The starting design is a nanobody that sits against a patch of helices and loops on a bacterial anti-sigma factor antagonist, touching it with all three binding loops (CDR1 to CDR3). All structures and outcomes here are computed predictions, and real binding may differ.

Target: MERISGDNYEIIVLEGRVDQDESEELEAMLNDCLDEGKYNICIDMIDVKHICSSALGVLVAIKRKIKNNQGDIKLIISNDNLLKLFQTTMLDKVFEIYESRRECLATFD

Starting nanobody: QLQLVESGGGLVQAGGSMRLSCAASRNVRYATVGWHRQAPGKQRELVAKIYVRFPDYADSVKGRFTISRDNTKNTVYLQMNSLKVEDTAVYYCAARLAGSTDIYWGQGTQVTVSS

The two are predicted to dock like this:
Amino acid sequence: MERISGDNYEIIVLEGRVDQDESEELEAMLNDCLDEGKYNICIDMIDVKHICSSALGVLVAIKRKIKNNQGDIKLIISNDNLLKLFQTTMLDKVFEIYESRRECLATFD
Amino acid sequence: QLQLVESGGGLVQAGGSMRLSCAASRNVRYATVGWHRQAPGKQRELVAKIYVRFPDYADSVKGRFTISRDNTKNTVYLQMNSLKVEDTAVYYCAARLAGSTDIYWGQGTQVTVSS
């Protein structure tokens, strides 16, 4: 799990299986962003094969906190099965989804 | 702001085919885009919708209508085959972007199927 910082944005890179242990690491990394006053976050999920419900819960909970600071969490997803998961859980109504870092980051100008 | 512009409607004989187009003013790749129709004196009803590459159809049109998208043109299509008089309606394009509950509607295009 990797964090990439830019001028006015953060990218969190997830890959492979995001299970319970990865969910805890993700939550810790996102809380570090909040503590540093970094509220413009893209979650890069291009290489994610699986994500557990705990990780989805972390994203929802942190999104609520970030919106209170006039920021957002946005997702980068291209895997059709993962996109379908977000539709069936109705999380596609909660999160903006983009296909590339460039598209996601452009929304924070 | 998302603007939707329908085209392709008109008059067609029963048994014929017609293709409707819905051009979006911006990227709709991760939107749910659909076609609704309203016949005179009836309620507006969902005909078909597409999310990513996953279409869904009303029972009355399954096997006759096909929804598709061309993301390079920000356009969604409804191919209507084996048209029946009861398919006569105003057809509306609708879209909901990811991250929102707002629904955007087009102006509608008339489809008239004559016997």
């Amino acid at each position: 799990m990797e964090r990439i910082s830019g001028d006015n944005y953060e990218i969190i890179v997830l890959e492979g299986r995001v299970d319970q242990d990865e969910s805890e690491e993700l939550e810790a990394m996102l809380n570090d962003c909040l503590d540093e006053g970094k509220y413009n976050i893209c979650i890069d999920m291009i290489d994610v094969k699986h994500i557990c419900s705990s990780a989805l819960g972390v994203l929802v909970a942190i999104k609520r906190k970030i919106k209170n600071n006039q920021g957002d969490i946005k997702l980068i997803i291209s895997n059709d099965n993962l996109l379908k998961l977000f539709q069936t859980t109705m999380l596609d109504k909660v999160f903006e989804i983009y296909e590339s870092r460039r598209e996601c980051l452009a929304t924070f100008d | 702001q998302l603007q939707l512009v329908e085209s392709g409607g008109g008059l067609v004989q029963a048994g014929g085919s017609m293709r409707l187009s819905c051009a979006a003013s911006r990227n709709v790749r991760y939107a749910t885009v659909g076609w609704h129709r309203q016949a005179p004196g009836k309620q507006r009803e969902l005909v078909a919708k597409i999310y990513v590459r996953f279409p869904d159809y009303a029972d009355s049109v399954k096997g006759r209508f096909t929804i598709s998208r061309d993301n390079t043109k920000n356009t969604v299509y409804l191919q209507m085959n084996s048209l029946k008089v009861e398919d006569t309606a105003v057809y509306y394009c609708a879209a909901r972007l990811a991250g929102s509950t707002d629904i955007y509607w087009g102006q509608g295009t008339q489809v008239t199927v004559s016997s």

Numbering is sequential along each chain, without an antibody scheme. CDR1 lies against target residues 97 to 99, CDR2 meets the target helix carrying Asp80 and Leu83, and CDR3 pairs with the target backbone between Asp92 and Phe95. Each trial edits the best nanobody so far, called the reference.

Trial 1 is Ser100Lys in CDR3, where the serine's backbone hydrogen bonds to that of target Lys93. The modelled interaction gets much weaker, and no reliable pose emerges. A long, positive side chain may be unwelcome beside the target lysine.

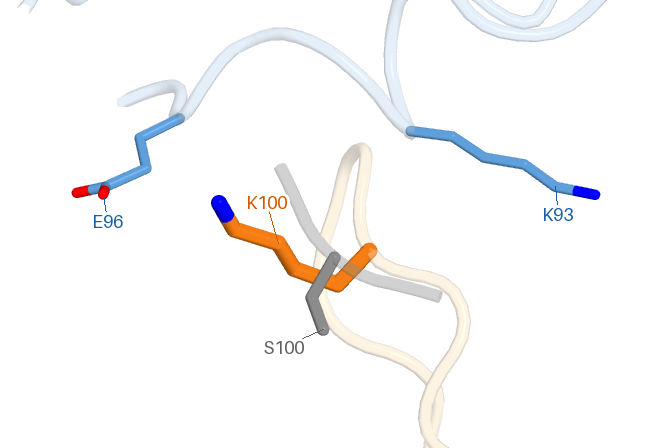
Ser100Lys overlaid on the reference pose near target Lys93 and Glu96, with the old side chain gray, the new one orange and target residues blue. Dashes in these pictures mark polar contacts in a single prediction; the description keeps to bonds found in a majority of the models.

Trial 2, Tyr51Phe, alters a CDR2 ring that rests on target Leu83 and Gln87 and hydrogen bonds to the Leu83 backbone. The predicted effect is positive, and this variant becomes the reference. Phenylalanine loses the hydrogen bond but keeps both packing contacts, suggesting that the hydroxyl does not repay the cost of shedding water.

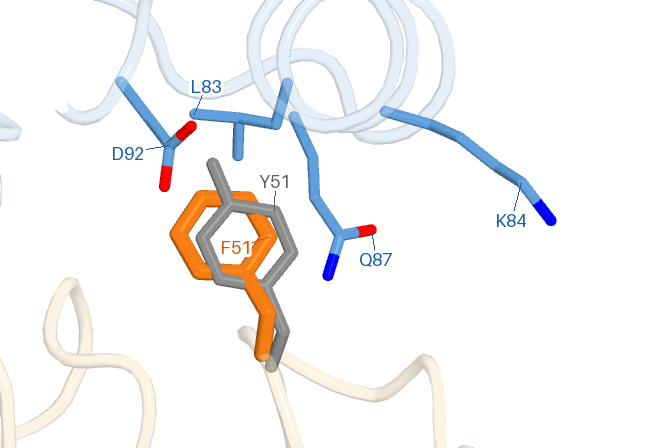
Tyr51Phe beside target Leu83 and Gln87.

Trial 3, Arg53His, replaces a CDR2 arginine that lies against target Asp80 in a salt bridge. It underperforms badly in silico, leaving the nanobody's placement uncertain. Histidine, shorter and mostly neutral, probably cannot sustain the charge pair.

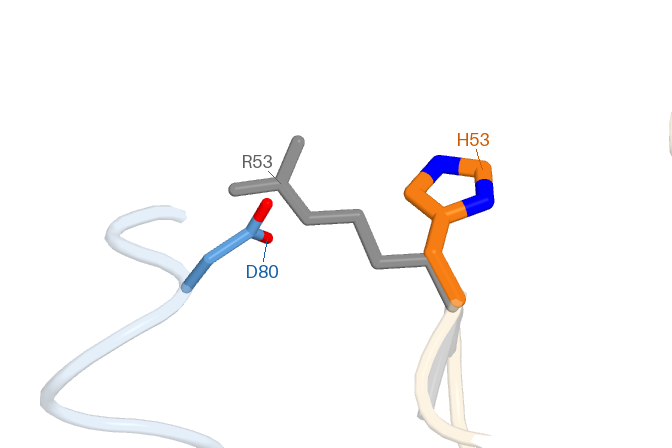
Arg53His overlaid on the reference pose, with target Asp80.

Trial 4 is Tyr30Arg in CDR1. The tyrosine nestles among target Leu83, Ile97, Tyr98 and Glu99 and hydrogen bonds to the backbone of target Ile77. The edit is predicted to diminish binding sharply. No dependable complex results, perhaps because a flexible, charged chain suits this partly hydrophobic site poorly.

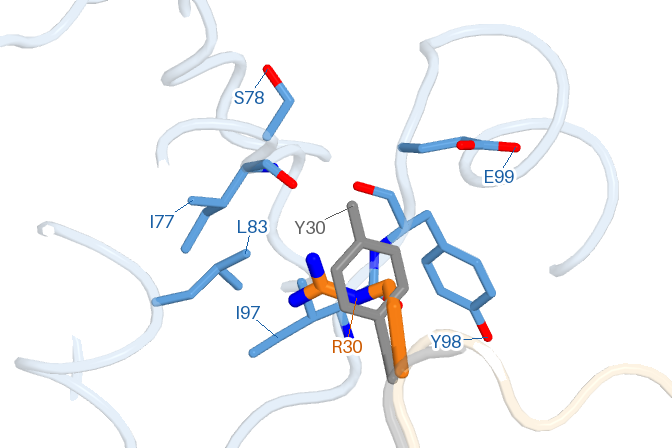
Tyr30Arg overlaid on the reference pose, among target Leu83, Ile97 and Tyr98.

In trial 5, Phe54Arg replaces the CDR2 ring lying across target Asp80 and Lys84. The predicted effect is strongly negative, with no trustworthy pose. Although arginine could pair with the aspartate, it likely sacrifices ring packing and may repel the lysine.

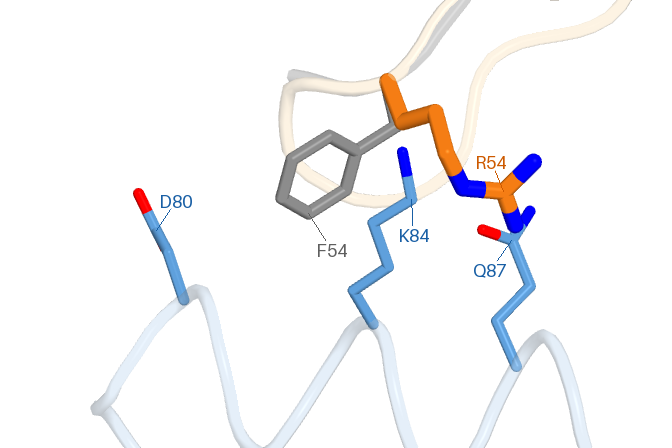
Phe54Arg overlaid on the reference pose, near target Asp80 and Lys84.

Trial 6, Phe54Asn, swaps the same ring on target Asp80 and Lys84 for a small amide. The modelled interaction gets far weaker and its geometry is unresolved. Since asparagine is neutral, lost nonpolar surface is the simplest explanation for both replacements.

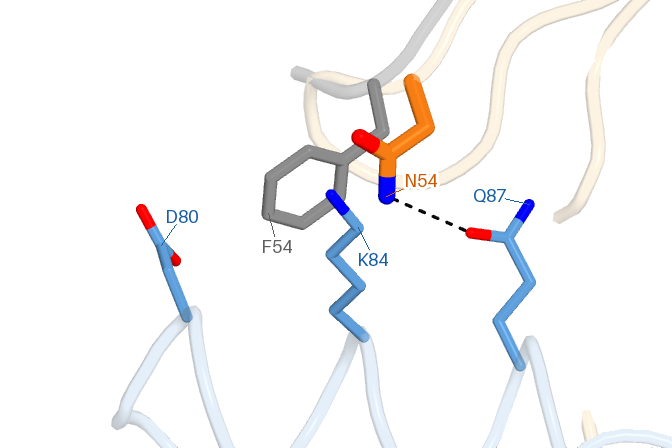
Phe54Asn near target Asp80, Lys84 and Gln87.

Trial 7, Tyr30Ala, trims the ring that meets target Leu83 and residues 97 to 99 down to a methyl group. The variant underperforms by a wide margin in silico and lacks a credible pose. Alanine presumably leaves the site unfilled.

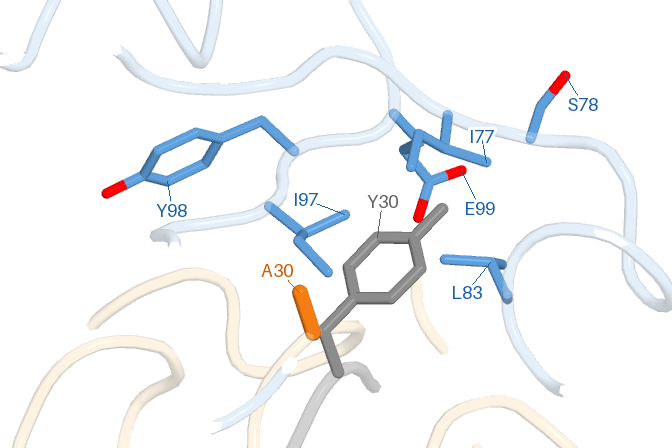
Tyr30Ala among target Leu83, Ile97 and Tyr98.

Trial 8 is Gly99Lys, at a CDR3 glycine whose backbone hydrogen bonds to those of target Asp92 and Phe95. It is predicted to diminish binding greatly, and the nanobody cannot be placed reliably. Such close backbone pairing may leave no room for a side chain, or require glycine's flexibility.

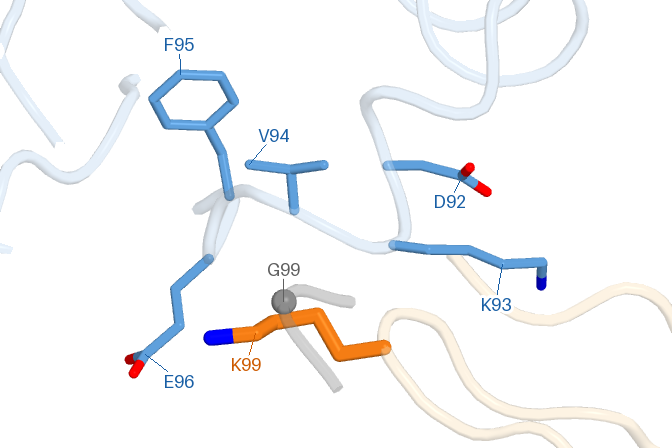
Gly99Lys alongside target Asp92 through Glu96.

Trial 9, Tyr30Asp, puts an acid where the ring contacts target Leu83, Ile97, Tyr98 and Glu99. The predicted effect is large and negative, with no well-defined arrangement. Aspartate offers little packing surface and may be repelled by the glutamate.

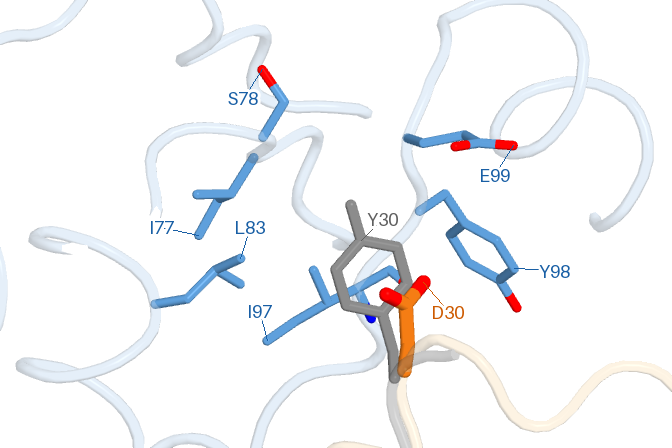
Tyr30Asp overlaid on the reference pose, near target Leu83, Ile97 and Glu99.

Trial 10, Tyr30Leu, presents those same target residues with a branched hydrocarbon. The modelled interaction gets weaker, though less severely than with the other replacements here. Leucine keeps the packing but loses the bond to target Ile77. Elsewhere, binder Arg29 and Val52 gain contacts with target Asp80, while binder Ser100 loses its backbone bond. Hydrophobic bulk seems to supply only part of what tyrosine provides.

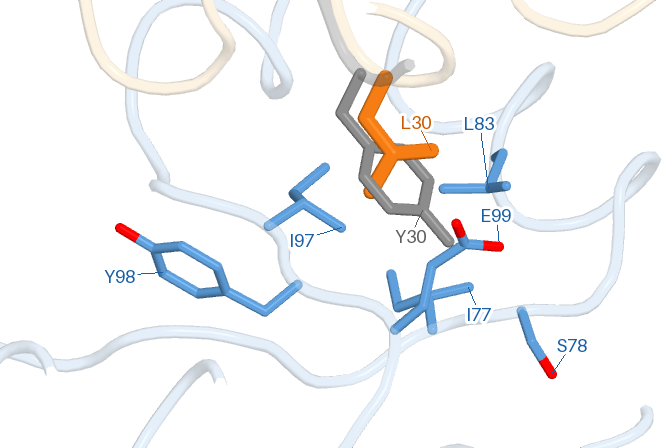
Tyr30Leu among target Ile77, Leu83, Ile97 and Tyr98.

Trial 11, Phe51Ile, revisits the CDR2 ring on target Leu83 and Gln87. In silico it underperforms heavily, yielding no convincing pose. Isoleucine is also hydrophobic, so the ring's flat shape and reach probably matter.

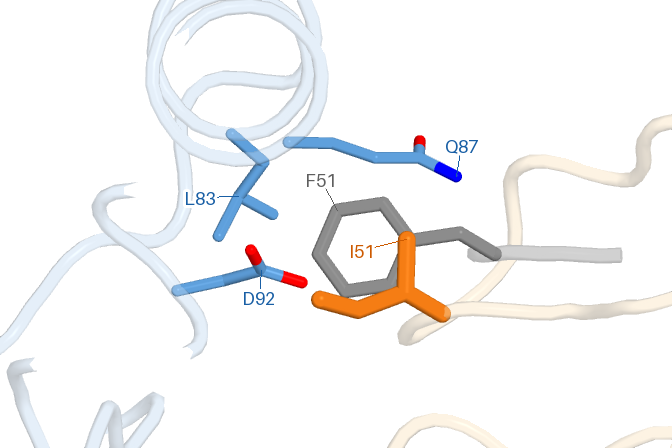
Phe51Ile beside target Leu83, Gln87 and Asp92.

In trial 12, Arg96Leu removes a CDR3 arginine that forms a salt bridge with target Asp92 and leans on target Lys93. The predicted effect is strongly negative, and the contacts become uncertain. Loss of the charge pair is the likely cause.

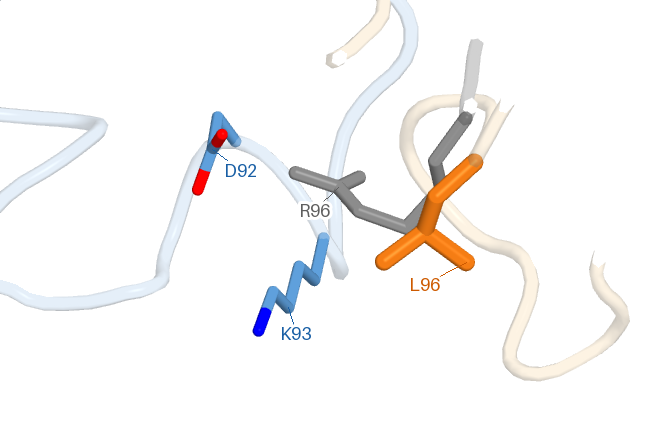
Arg96Leu near target Asp92 and Lys93.

Trial 13, Arg53Pro, substitutes proline for the arginine paired with target Asp80. This is predicted to diminish binding steeply, with no reliable placement. Proline removes the charge and may also distort CDR2.

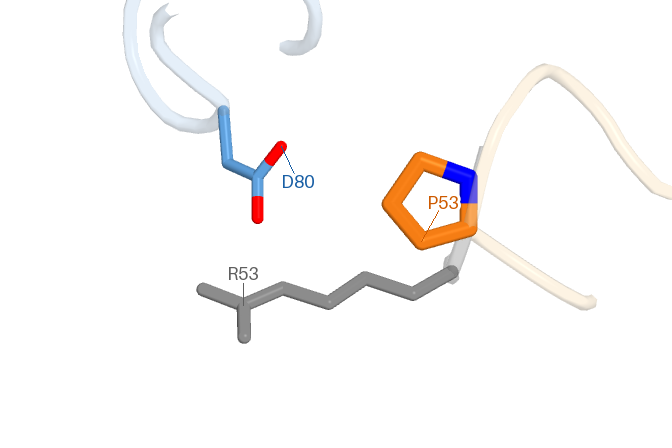
Arg53Pro beside target Asp80.

Trial 14, Arg53Tyr, trades that salt bridge partner of target Asp80 for an aromatic residue. The modelled interaction gets much weaker, and the pose is in doubt. Size and hydrogen bonding capacity apparently cannot stand in for positive charge.

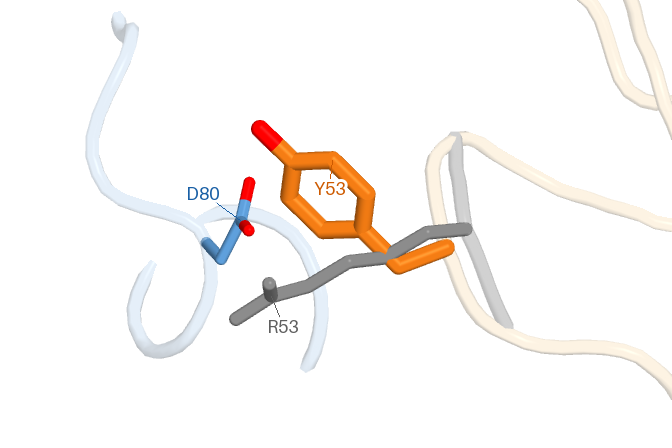
Arg53Tyr overlaid on the reference pose, with target Asp80.

Trial 15, Thr32Glu, alters a CDR1 residue that only grazes target Asp92. The predicted effect is roughly neutral, so the reference stays. The glutamate brings a like charge near that aspartate. Binder Arg29 and Tyr30 gain polar contacts with target Glu103, while binder Tyr30 and Phe51 lose touch with target Leu83. These gains and losses may cancel.

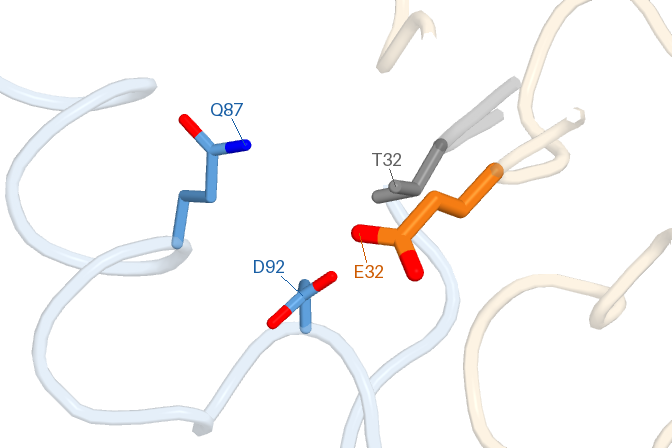
Thr32Glu near target Gln87 and Asp92.

Trial 16, Ala98Thr, enlarges a CDR3 residue resting on target Ile97. The edit is predicted to boost binding greatly and joins Tyr51Phe in the reference. Threonine packs against target Glu96 as well as Ile97 and hydrogen bonds to the Ile97 backbone, plausibly extending the pairing along CDR3. Shifts elsewhere may contribute: binder Arg29 and Tyr30 engage target Glu103, although binder Tyr30 and Val52 leave target Leu83 and the bond to target Ile77 is lost.

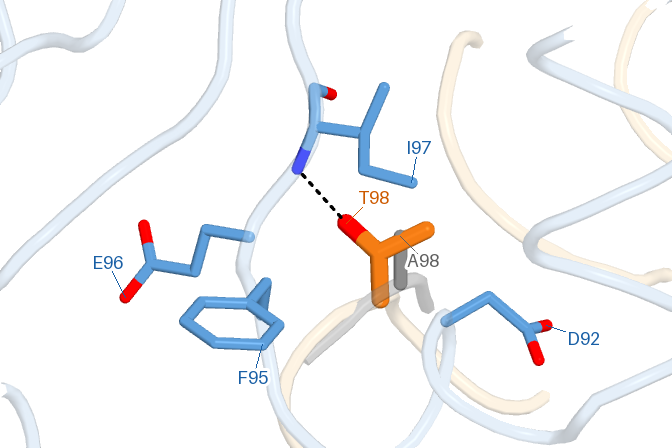
Ala98Thr beside target Glu96 and Ile97.

Trial 17 is Arg53Lys. In this reference the arginine forms salt bridges with target Asp80 and Glu99 and hydrogen bonds to the backbone of target Ser78. The modelled interaction is about unchanged, and the edit is not carried forward. Of those partners lysine keeps only Asp80, while binder Tyr30 returns from target Glu103 to Ile77 and Leu83. A long, positive side chain that reaches the aspartate appears sufficient.

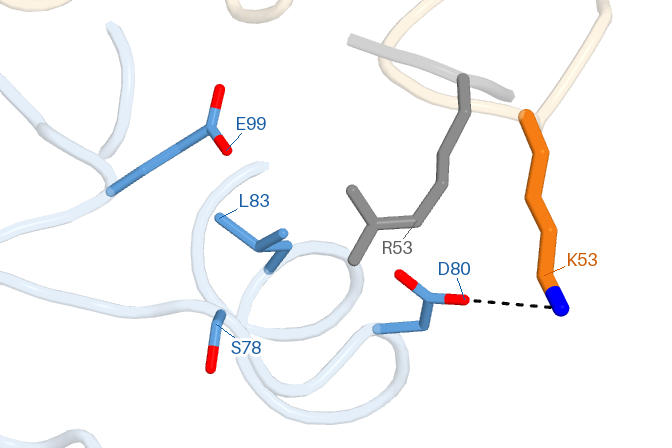
Arg53Lys near target Ser78, Asp80 and Glu99.

The best design of the series carries Tyr51Phe and Ala98Thr. It far outperforms the start in silico, and its interface is predicted with confidence.

Final nanobody: QLQLVESGGGLVQAGGSMRLSCAASRNVRYATVGWHRQAPGKQRELVAKIFVRFPDYADSVKGRFTISRDNTKNTVYLQMNSLKVEDTAVYYCAARLTGSTDIYWGQGTQVTVSS

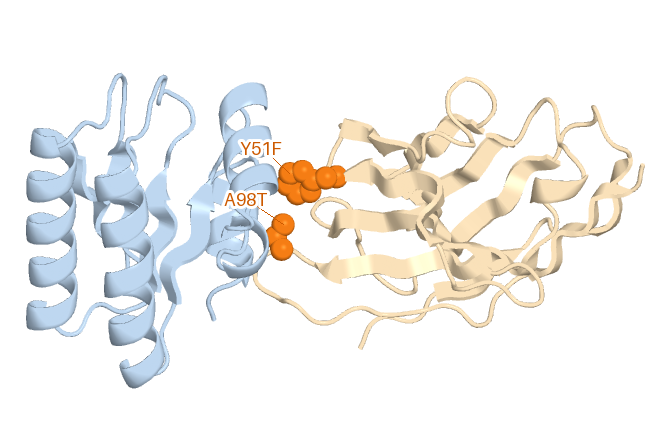
The final complex, with the target pale blue, the nanobody pale orange and the side chains from Tyr51Phe and Ala98Thr as orange spheres.

For this target, the predictions favor aromatic packing flanked by positive charges, together with close backbone pairing. Binder positions 51 and 54 do best with phenylalanine against the helix around target Leu83, and position 30 with tyrosine against target residues 97 to 99. Binder position 53 takes arginine or lysine facing target Asp80, and position 96 favors arginine facing target Asp92. Binder Arg29 also pairs with target Glu99 and Glu103, though no trial tests it. In CDR3, threonine at 98 adds packing and a hydrogen bond to target Ile97, while binder Gly99 and Ser100 lie along the target backbone. The predictions disfavor replacing the rings with nonaromatic side chains, removing the charge at binder positions 53 or 96, and placing lysine at binder positions 99 or 100.